# Shaping a minibinder against ribosomal RNA large subunit methyltransferase H

The target, bacterial ribosomal RNA large subunit methyltransferase H: MKLRVLWVGKTQEEWVRRGIDEYAGRVRRYAPLEIGEARDEKGAAAEAMRARECERLDKLVPRTSRLILLDERGDQLTSPEFAAYISRCRDTAVPELAFAIGGAYGFADEFRRRADRVIALSRMTFTHQMVRVVLLEQIYRAFTIIGNEPYHH

The starting design, a 67-residue minibinder: SSERARRAAEAVLEELKASGKGLTIPNFFPALLRFFLEHGGEMTEEEFDEFANFFFQFFEEEKRRQQ

Backbone model:
């Protein structure tokens, strides 16, 4: 099963870049991983910016992918529950999981309806940069749980 | 403020050093995430980014000093 992680806007902070590299490298030990970046939108009404950003994200999501959105209003999963979800997708021969992190204005309604699932990493709002690292760490953690490896506590 | 962020970064680095786990990237990120989960609601996004940058800078400096 292939993995794809997508977000809106450039990685701006050195510590974020280092965290992305660290956890992406760890995830790649378990599955192929592609990271994609859609250009952020500026200078328009929030609805228009959301729509344009989601159009760019949608172009990066293959038709065969199961699309998962990260949104604080999504389903809150424990690390074991997230691992079980990933394991089930792999065991049912899902070709690709695609995770999308929205821009500052979130996701357009049409793009949300395209999603197969919407999850929340925490009830606390992470910064847009930090969510990138947190997601990759949680994916890695899920694979260690699936493999019954010492990491998750 | 920048001074609050700097002081917090120093404190978290000292806590990480006291843990005995070693100054490695795998130990840096759990410490950063714990601080965010405990205090992130008390800070603006800009203040947290300053904290994270100071913490990373001090972490890298201390790691280099120990080599």
């Amino acid at each position: 099963m292939k993995l794809r992680v997508l977000w809106v806007g450039k990685t701006q902070e050195e510590w974020v870049r280092r965290g992305i590299d660290e956890y992406a490298g760890r995830v790649r030990r378990y599955a192929p991983l592609e990271i994609g970046e859609a250009r952020d939108e500026k200078g328009a009404a929030a609805e228009a910016m959301r729509a344009r950003e989601c159009e760019r994200l949608d172009k990066l999501v293959p038709r065969t992918s199961r699309l998962i959105l990260l949104d604080e209003r999504g389903d809150q999963l424990t690390s074991p529950e997230f691992a079980a979800y990933i394991s089930r997708c792999r065991d049912t021969a899902v070709p690709e999981l695609a995770f999308a992190i929205g821009g500052a204005y979130g996701f357009a309604d049409e793009f949300r309806r395209r999603a197969d699932r919407v999850i929340a990493l925490s009830r606390m709002t992470f910064t847009h940069q930090m969510v990138r690292v947190v997601l990759l760490e949680q994916i890695y953690r899920a694979f260690t749980i699936i493999g019954n490896e010492p990491y998750h506590h | 403020s920048s001074e609050r962020a700097r002081r917090a970064a120093e404190a978290v680095l000292e806590e990480l050093k006291a843990s005995g786990k070693g100054l490695t990237i795998p130990n840096f990120f759990p410490a950063l995430l714990r601080f965010f989960l405990e205090h992130g609601g008390e800070m603006t996004e800009e203040e947290f980014d300053e904290f994270a940058n100071f913490f990373f800078q001090f972490f890298e400096e201390e790691k280099r000093r120990q080599q």

The target site has two neighboring parts. One is a helix bearing W15 and G19 among charged residues such as R18 and E22, with E13 just before it. The other is the loop from M124 to H128 and the following helix, which carries M130, V133 and V134. The binder faces them with its second and third helices.

All structures and binding changes here are computed, not measured at the bench. Each trial makes replacements in the parent, the best design so far, and they carry forward only if the variant outranks it.

## Helix 2 and its surroundings

Binder I25 rests against target E22, and binder L32 against target W15. What happens when I25V and L32V shorten both? Computed binding goes down, and the binder has no reliable placement. Valine may lack the reach, and it suits helices less well than leucine, but neither replacement is tested alone.

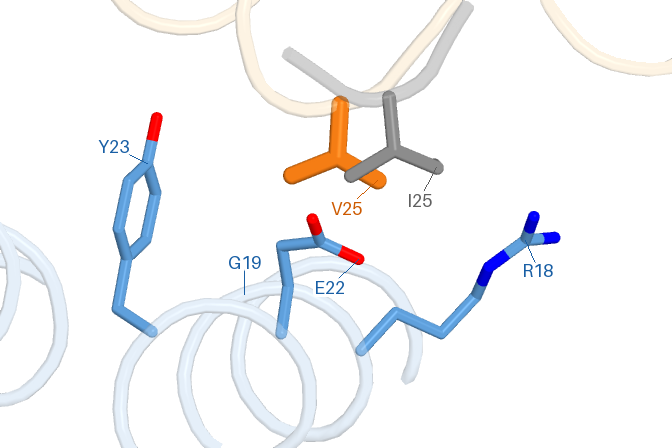
I25V near target R18, G19, E22 and Y23, with the old side chain gray, the new one orange and target residues blue. In every panel, a dashed line is a polar contact in that particular model; the text follows the consensus of the predictions, so the two can differ.

Binder F29 lies among target W15, R18, G19, Y23 and V133. How does F29L, which keeps the position hydrophobic, fare? It is predicted to weaken binding, and no dependable pose emerges. Target G19 has no side chain, so it probably leaves a hollow that a flat ring fills better than leucine.

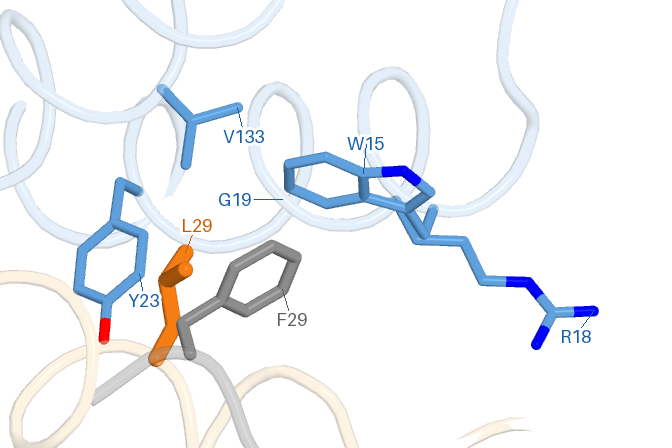
F29L among target W15, R18, G19, Y23 and V133.

What about S1G with F36H, where binder S1 has no lasting target contact and binder F36 leans on target T125, F126 and M130? The pair is disfavored by the calculation. The pose is too uncertain to show new contacts, and the loss cannot be assigned to either the more polar ring or the more flexible chain end.

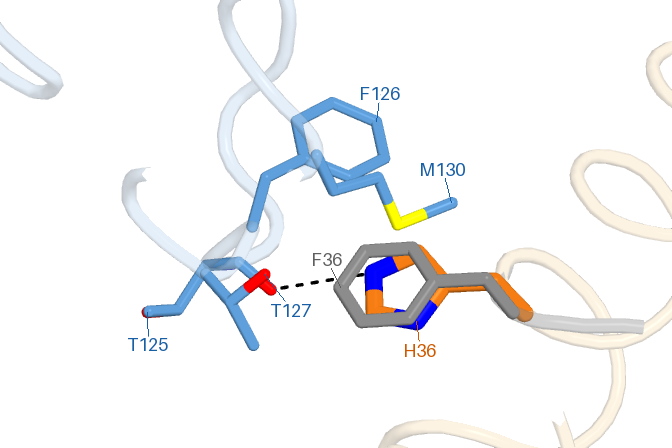
F36H beside target T125, F126, T127 and M130.

Binder P26 touches target R26, while binder F56, on helix 3, covers target E14, W15 and R18. What follows from P26R with F56V? The result is a predicted loss, with the binder's position unresolved. The new arginine might repel target R26, or valine might leave target W15 too exposed.

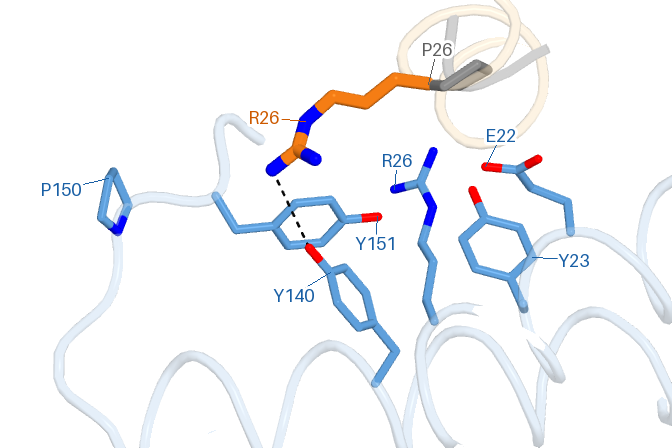
Binder P26R near target E22, Y23, R26 and Y140.

## The polar edge and the supporting helix

Binder N53 hydrogen-bonds to target E13. What if N53G accompanies F29A, at the ring beside target W15 and G19? The combination is predicted to be harmful and yields no trustworthy complex. Lost ring packing, a lost hydrogen bond and a helix loosened by glycine are all plausible causes.

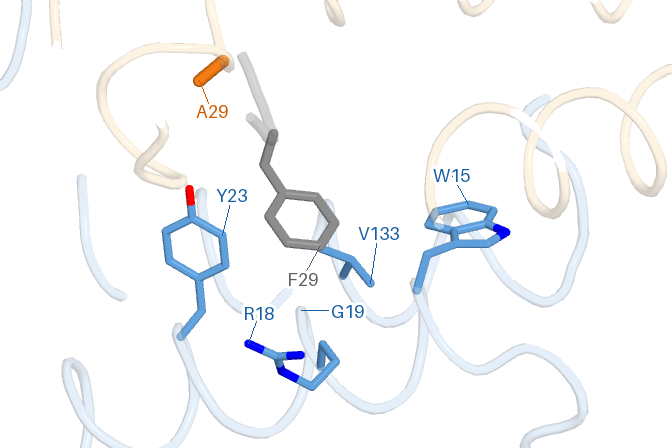
F29A laid onto the parent's pose, near target W15, G19, Y23 and V133.

Alongside the bond from binder N53 to target E13, binder E60 forms a salt bridge with target R18. How do the hydrophobic replacements N53L and E60F compare? Computed binding goes down sharply, leaving no clear pose. Neither new side chain can form those polar bonds, which likely leaves the target's charges without partners.

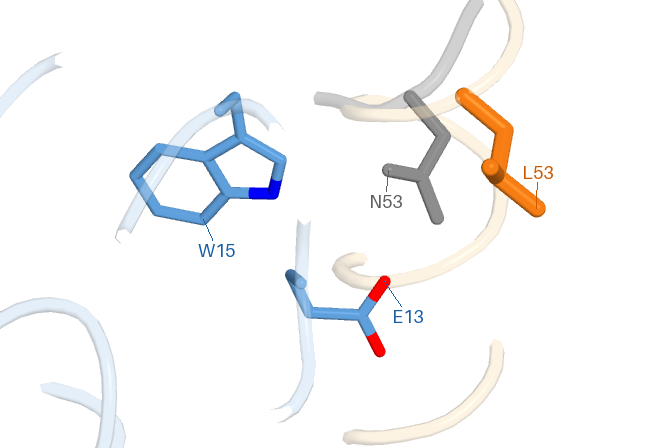
N53L laid onto the parent's pose, near target E13 and W15.

Binder A5, on helix 1, makes no consistent contact with the target. What does A5L do? It brings a predicted loss and an uncertain placement. The contacts do not explain this, though a larger side chain could disturb the binder's own fold.

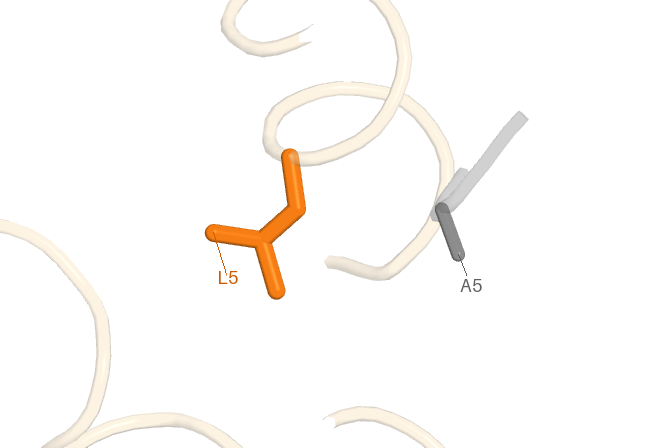
A5L laid onto the parent's pose, with no target residue close enough to draw.

## The surface between target W15 and M130

Binder F36 meets target T125, F126 and M130, while binder L37 only grazes target S122 and M124. What comes of F36H with L37R? The pair is favored by the calculation and becomes the new parent.

Binder H36 keeps target F126 and M130, and binder R37 finds no steady partner. Binder F28 now reaches target W15, while binder L33 loses its packing on target M130 and binder F48 its packing on target W15. Since F36H was disfavored alongside S1G, its effect may depend on its company, or L37R may supply the gain by putting a charge at an exposed edge.

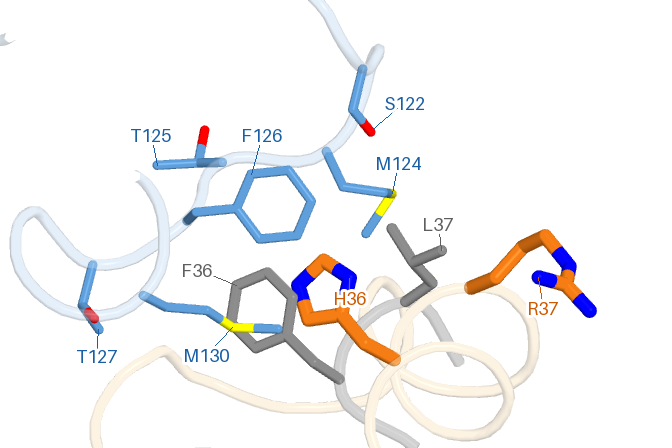
F36H and L37R near target S122, M124, F126 and M130.

With binder H36 against target F126 and M130, and binder A9 lacking a regular target contact, how does A9G with H36L fare? It is predicted to weaken binding. Binder L36 touches the same two target residues and G9 gains none, so the contacts offer no explanation. Position 36 might prefer a ring, but the paired change leaves that open.

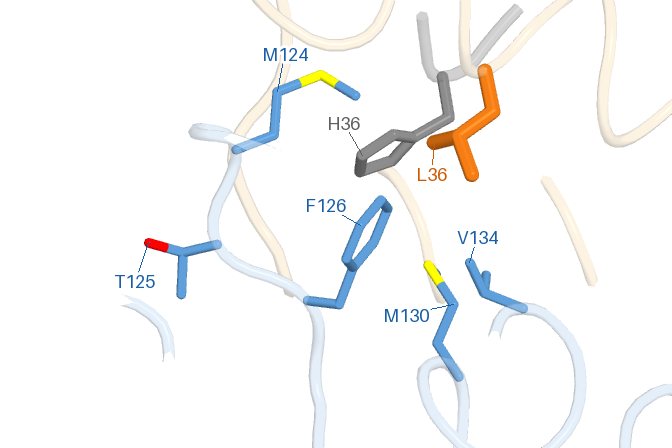
H36L near target M124, T125, F126, M130 and V134.

Binder F28 sits against target W15, and binder E45 against target T127. What is the effect of F28Y with E45F? Computed binding goes down, and the binder adopts a different pose. Its Y28 just brushes target E137 and Q138, while its F45 lies on target R18, G19, E22 and Y23. The added ring may encourage a competing, poorer arrangement.

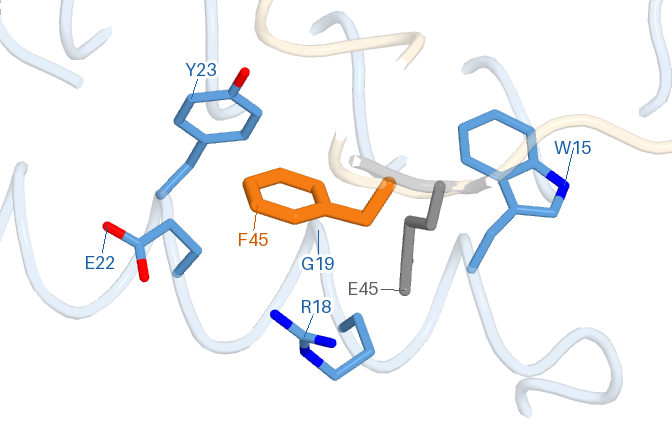
E45F near target W15, R18, G19, E22 and Y23, with the parent laid onto the variant's pose.

Binder L33 makes only glancing contact with target M130 and V134. What happens with L33N? There is a large predicted loss, and no settled pose. A short polar amide probably suits this hydrophobic patch poorly, and asparagine may also destabilize helix 2.

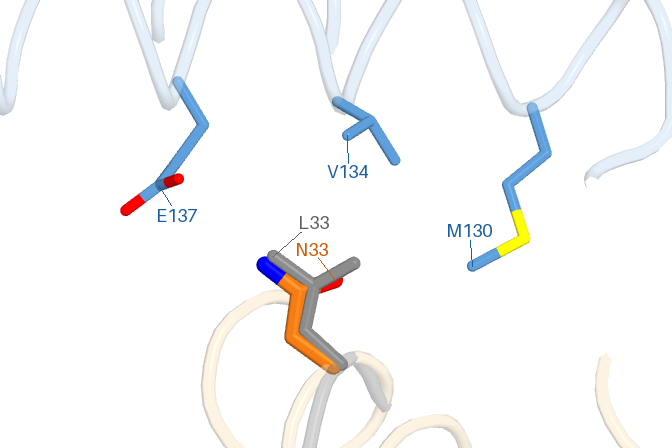
L33N laid onto the parent's pose, near target M130, V134 and E137.

Binder F28 and F29 both touch target W15, and F29 also meets target G19, Y23 and V133. How do F28S and F29L do together? They are disfavored by the calculation. Binder S28 has no stable contact, and binder L29 sits on target Y23, V133 and E137.

Binder L33, H36 and E45 gain contacts at target T125 or F126, but binder I25, L32 and H36 let go of target E22, W15 and M130, respectively. The new loop contacts apparently cannot make up for uncovering the tryptophan.

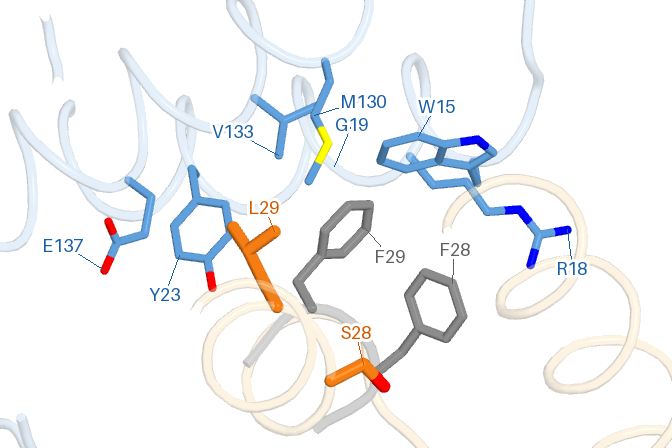
F29L and F28S near target W15, G19, Y23, V133 and E137.

What does L33Y do at the binder leucine that skims target M130 and V134? It is predicted to strengthen binding and joins the parent. Binder Y33 packs against both residues, although binder F29 loses its contact with target Y23. The longer aromatic side chain likely fills space that leucine hardly reaches.

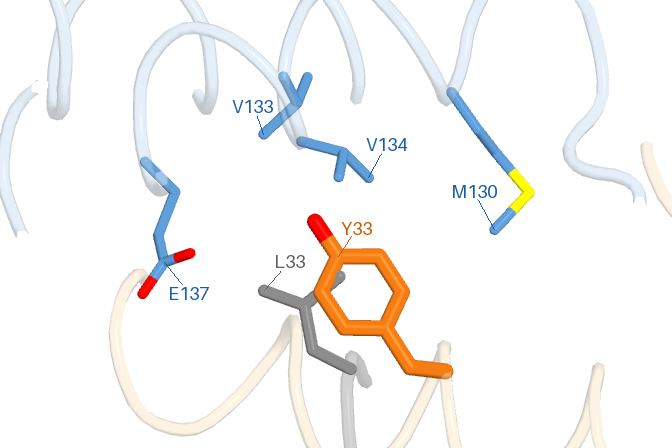
L33Y near target M130, V133, V134 and E137.

## Helix 3 across the site

In this parent, binder F48 touches target W15, T127 and M130, and binder F56 touches target E14, W15 and R18. What if F48V and F56L exchange both rings for branched side chains? The pair is predicted to be very harmful, with no reliable pose. Smaller hydrophobic groups may be unable to enclose target W15, though their separate effects are unknown.

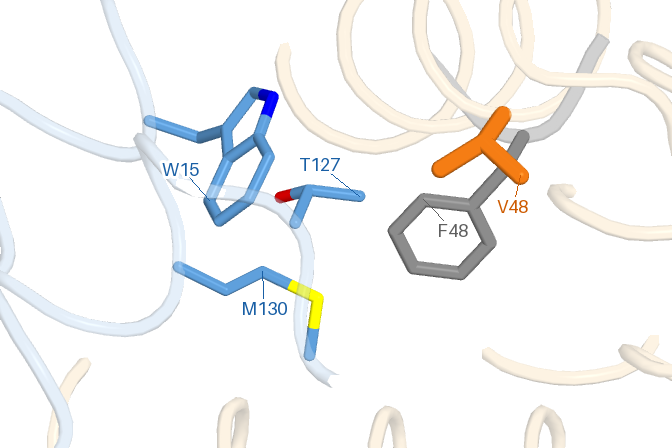
F48V laid onto the parent's pose, near target W15, T127 and M130.

How does F48H alone fare, changing the ring that spans target W15, T127 and M130? Computed binding goes down. Binder H48 retains only a faint contact with target M130, suggesting that bridging the two parts of the site takes a larger, less polar ring.

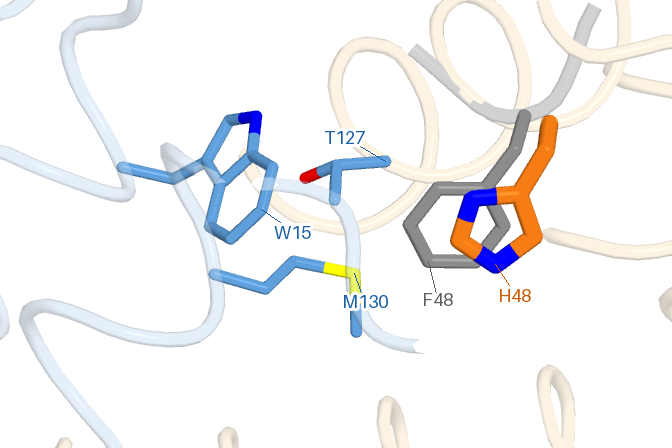
F48H near target W15, T127 and M130.

Binder N53 and E60 still pair with target E13 and R18. What happens when N53L comes with the small, polar E60S? The predicted loss is large, and the pose is undetermined. Serine and phenylalanine at 60 give similar outcomes alongside N53L, which points to the missing polar bonds or to leucine at 53 more than to bulk at 60.

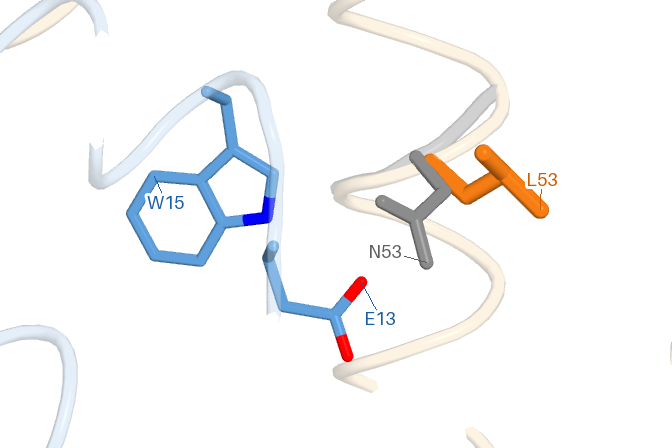
N53L on the parent's pose, beside target E13 and W15.

## The scaffold and the aromatic center

Neither binder A9, in helix 1, nor binder G22, in a loop, has a steady target contact. What do A9G and G22P bring? They give a predicted gain, and both carry forward. Neither new residue engages the target, but binder E45 gains a hydrogen bond to the backbone of target H128. Proline may stiffen the loop and adjust how the helices sit, although no trial isolates it.

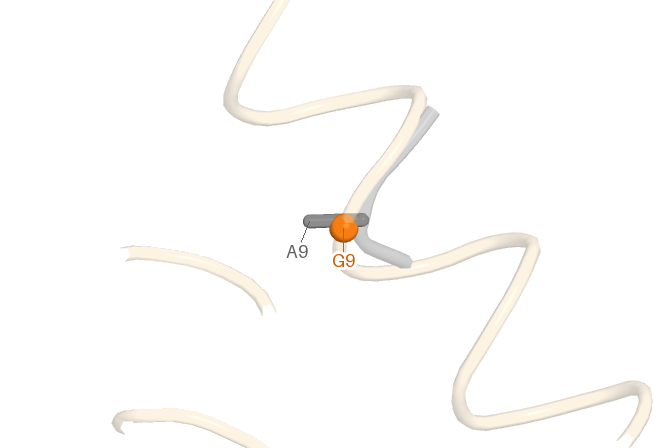
A9G, with no target residue close enough to draw.

Binder F29 now meets target W15, G19 and V133, while binder F56 still covers target E14, W15 and R18. What results from F29W with F56V? Computed binding goes down steeply, and the binder cannot be placed with confidence. Tryptophan may crowd the hollow at target G19, or the loss of the ring at binder position 56 may be responsible.

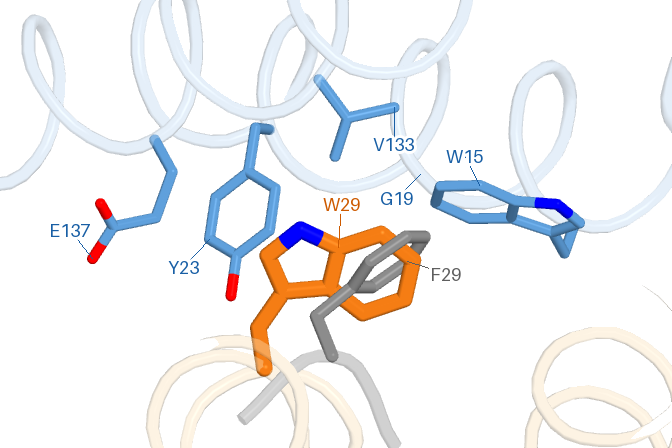
F29W near target W15, G19, Y23, V133 and E137.

## The whole interface

The best design carries A9G, G22P, L33Y, F36H and L37R. Its predicted binding is far better than the starting design's, and its interface is modelled with confidence.

Its sequence: SSERARRAGEAVLEELKASGKPLTIPNFFPALYRFHREHGGEMTEEEFDEFANFFFQFFEEEKRRQQ

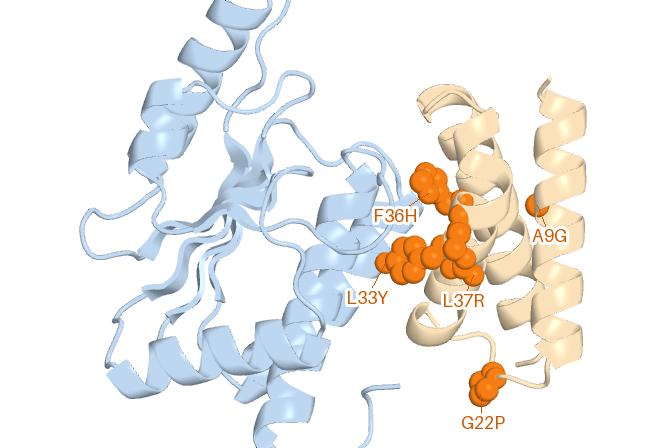
The final complex, with the target pale blue, the binder pale orange and side chains that differ from the start as orange spheres.

The predictions favor a binder that surrounds target W15 with hydrophobic side chains, here F28, F29, L32, F48, A52 and F56. The clearest cases are binder positions 29 and 48, where single replacements show phenylalanine preferred over leucine and histidine, respectively. Against target M130 and V134, binder position 33 does best with tyrosine, less well with leucine and much worse with asparagine. Binder H36 and R37, both against target M124 in the final model, are supported only as a pair, as are binder G9 and P22.

At the edges, the predictions favor keeping polar partners: binder N53 for target E13, binder E60 for target R18, and binder E45 for the backbone of target H128. That evidence comes from combined replacements. The calculation argues against shrinking the rings around target W15, placing a small polar residue by target M130, removing the partners of target E13 and R18 together, and assuming that a position off the interface, such as binder A5, can be enlarged freely.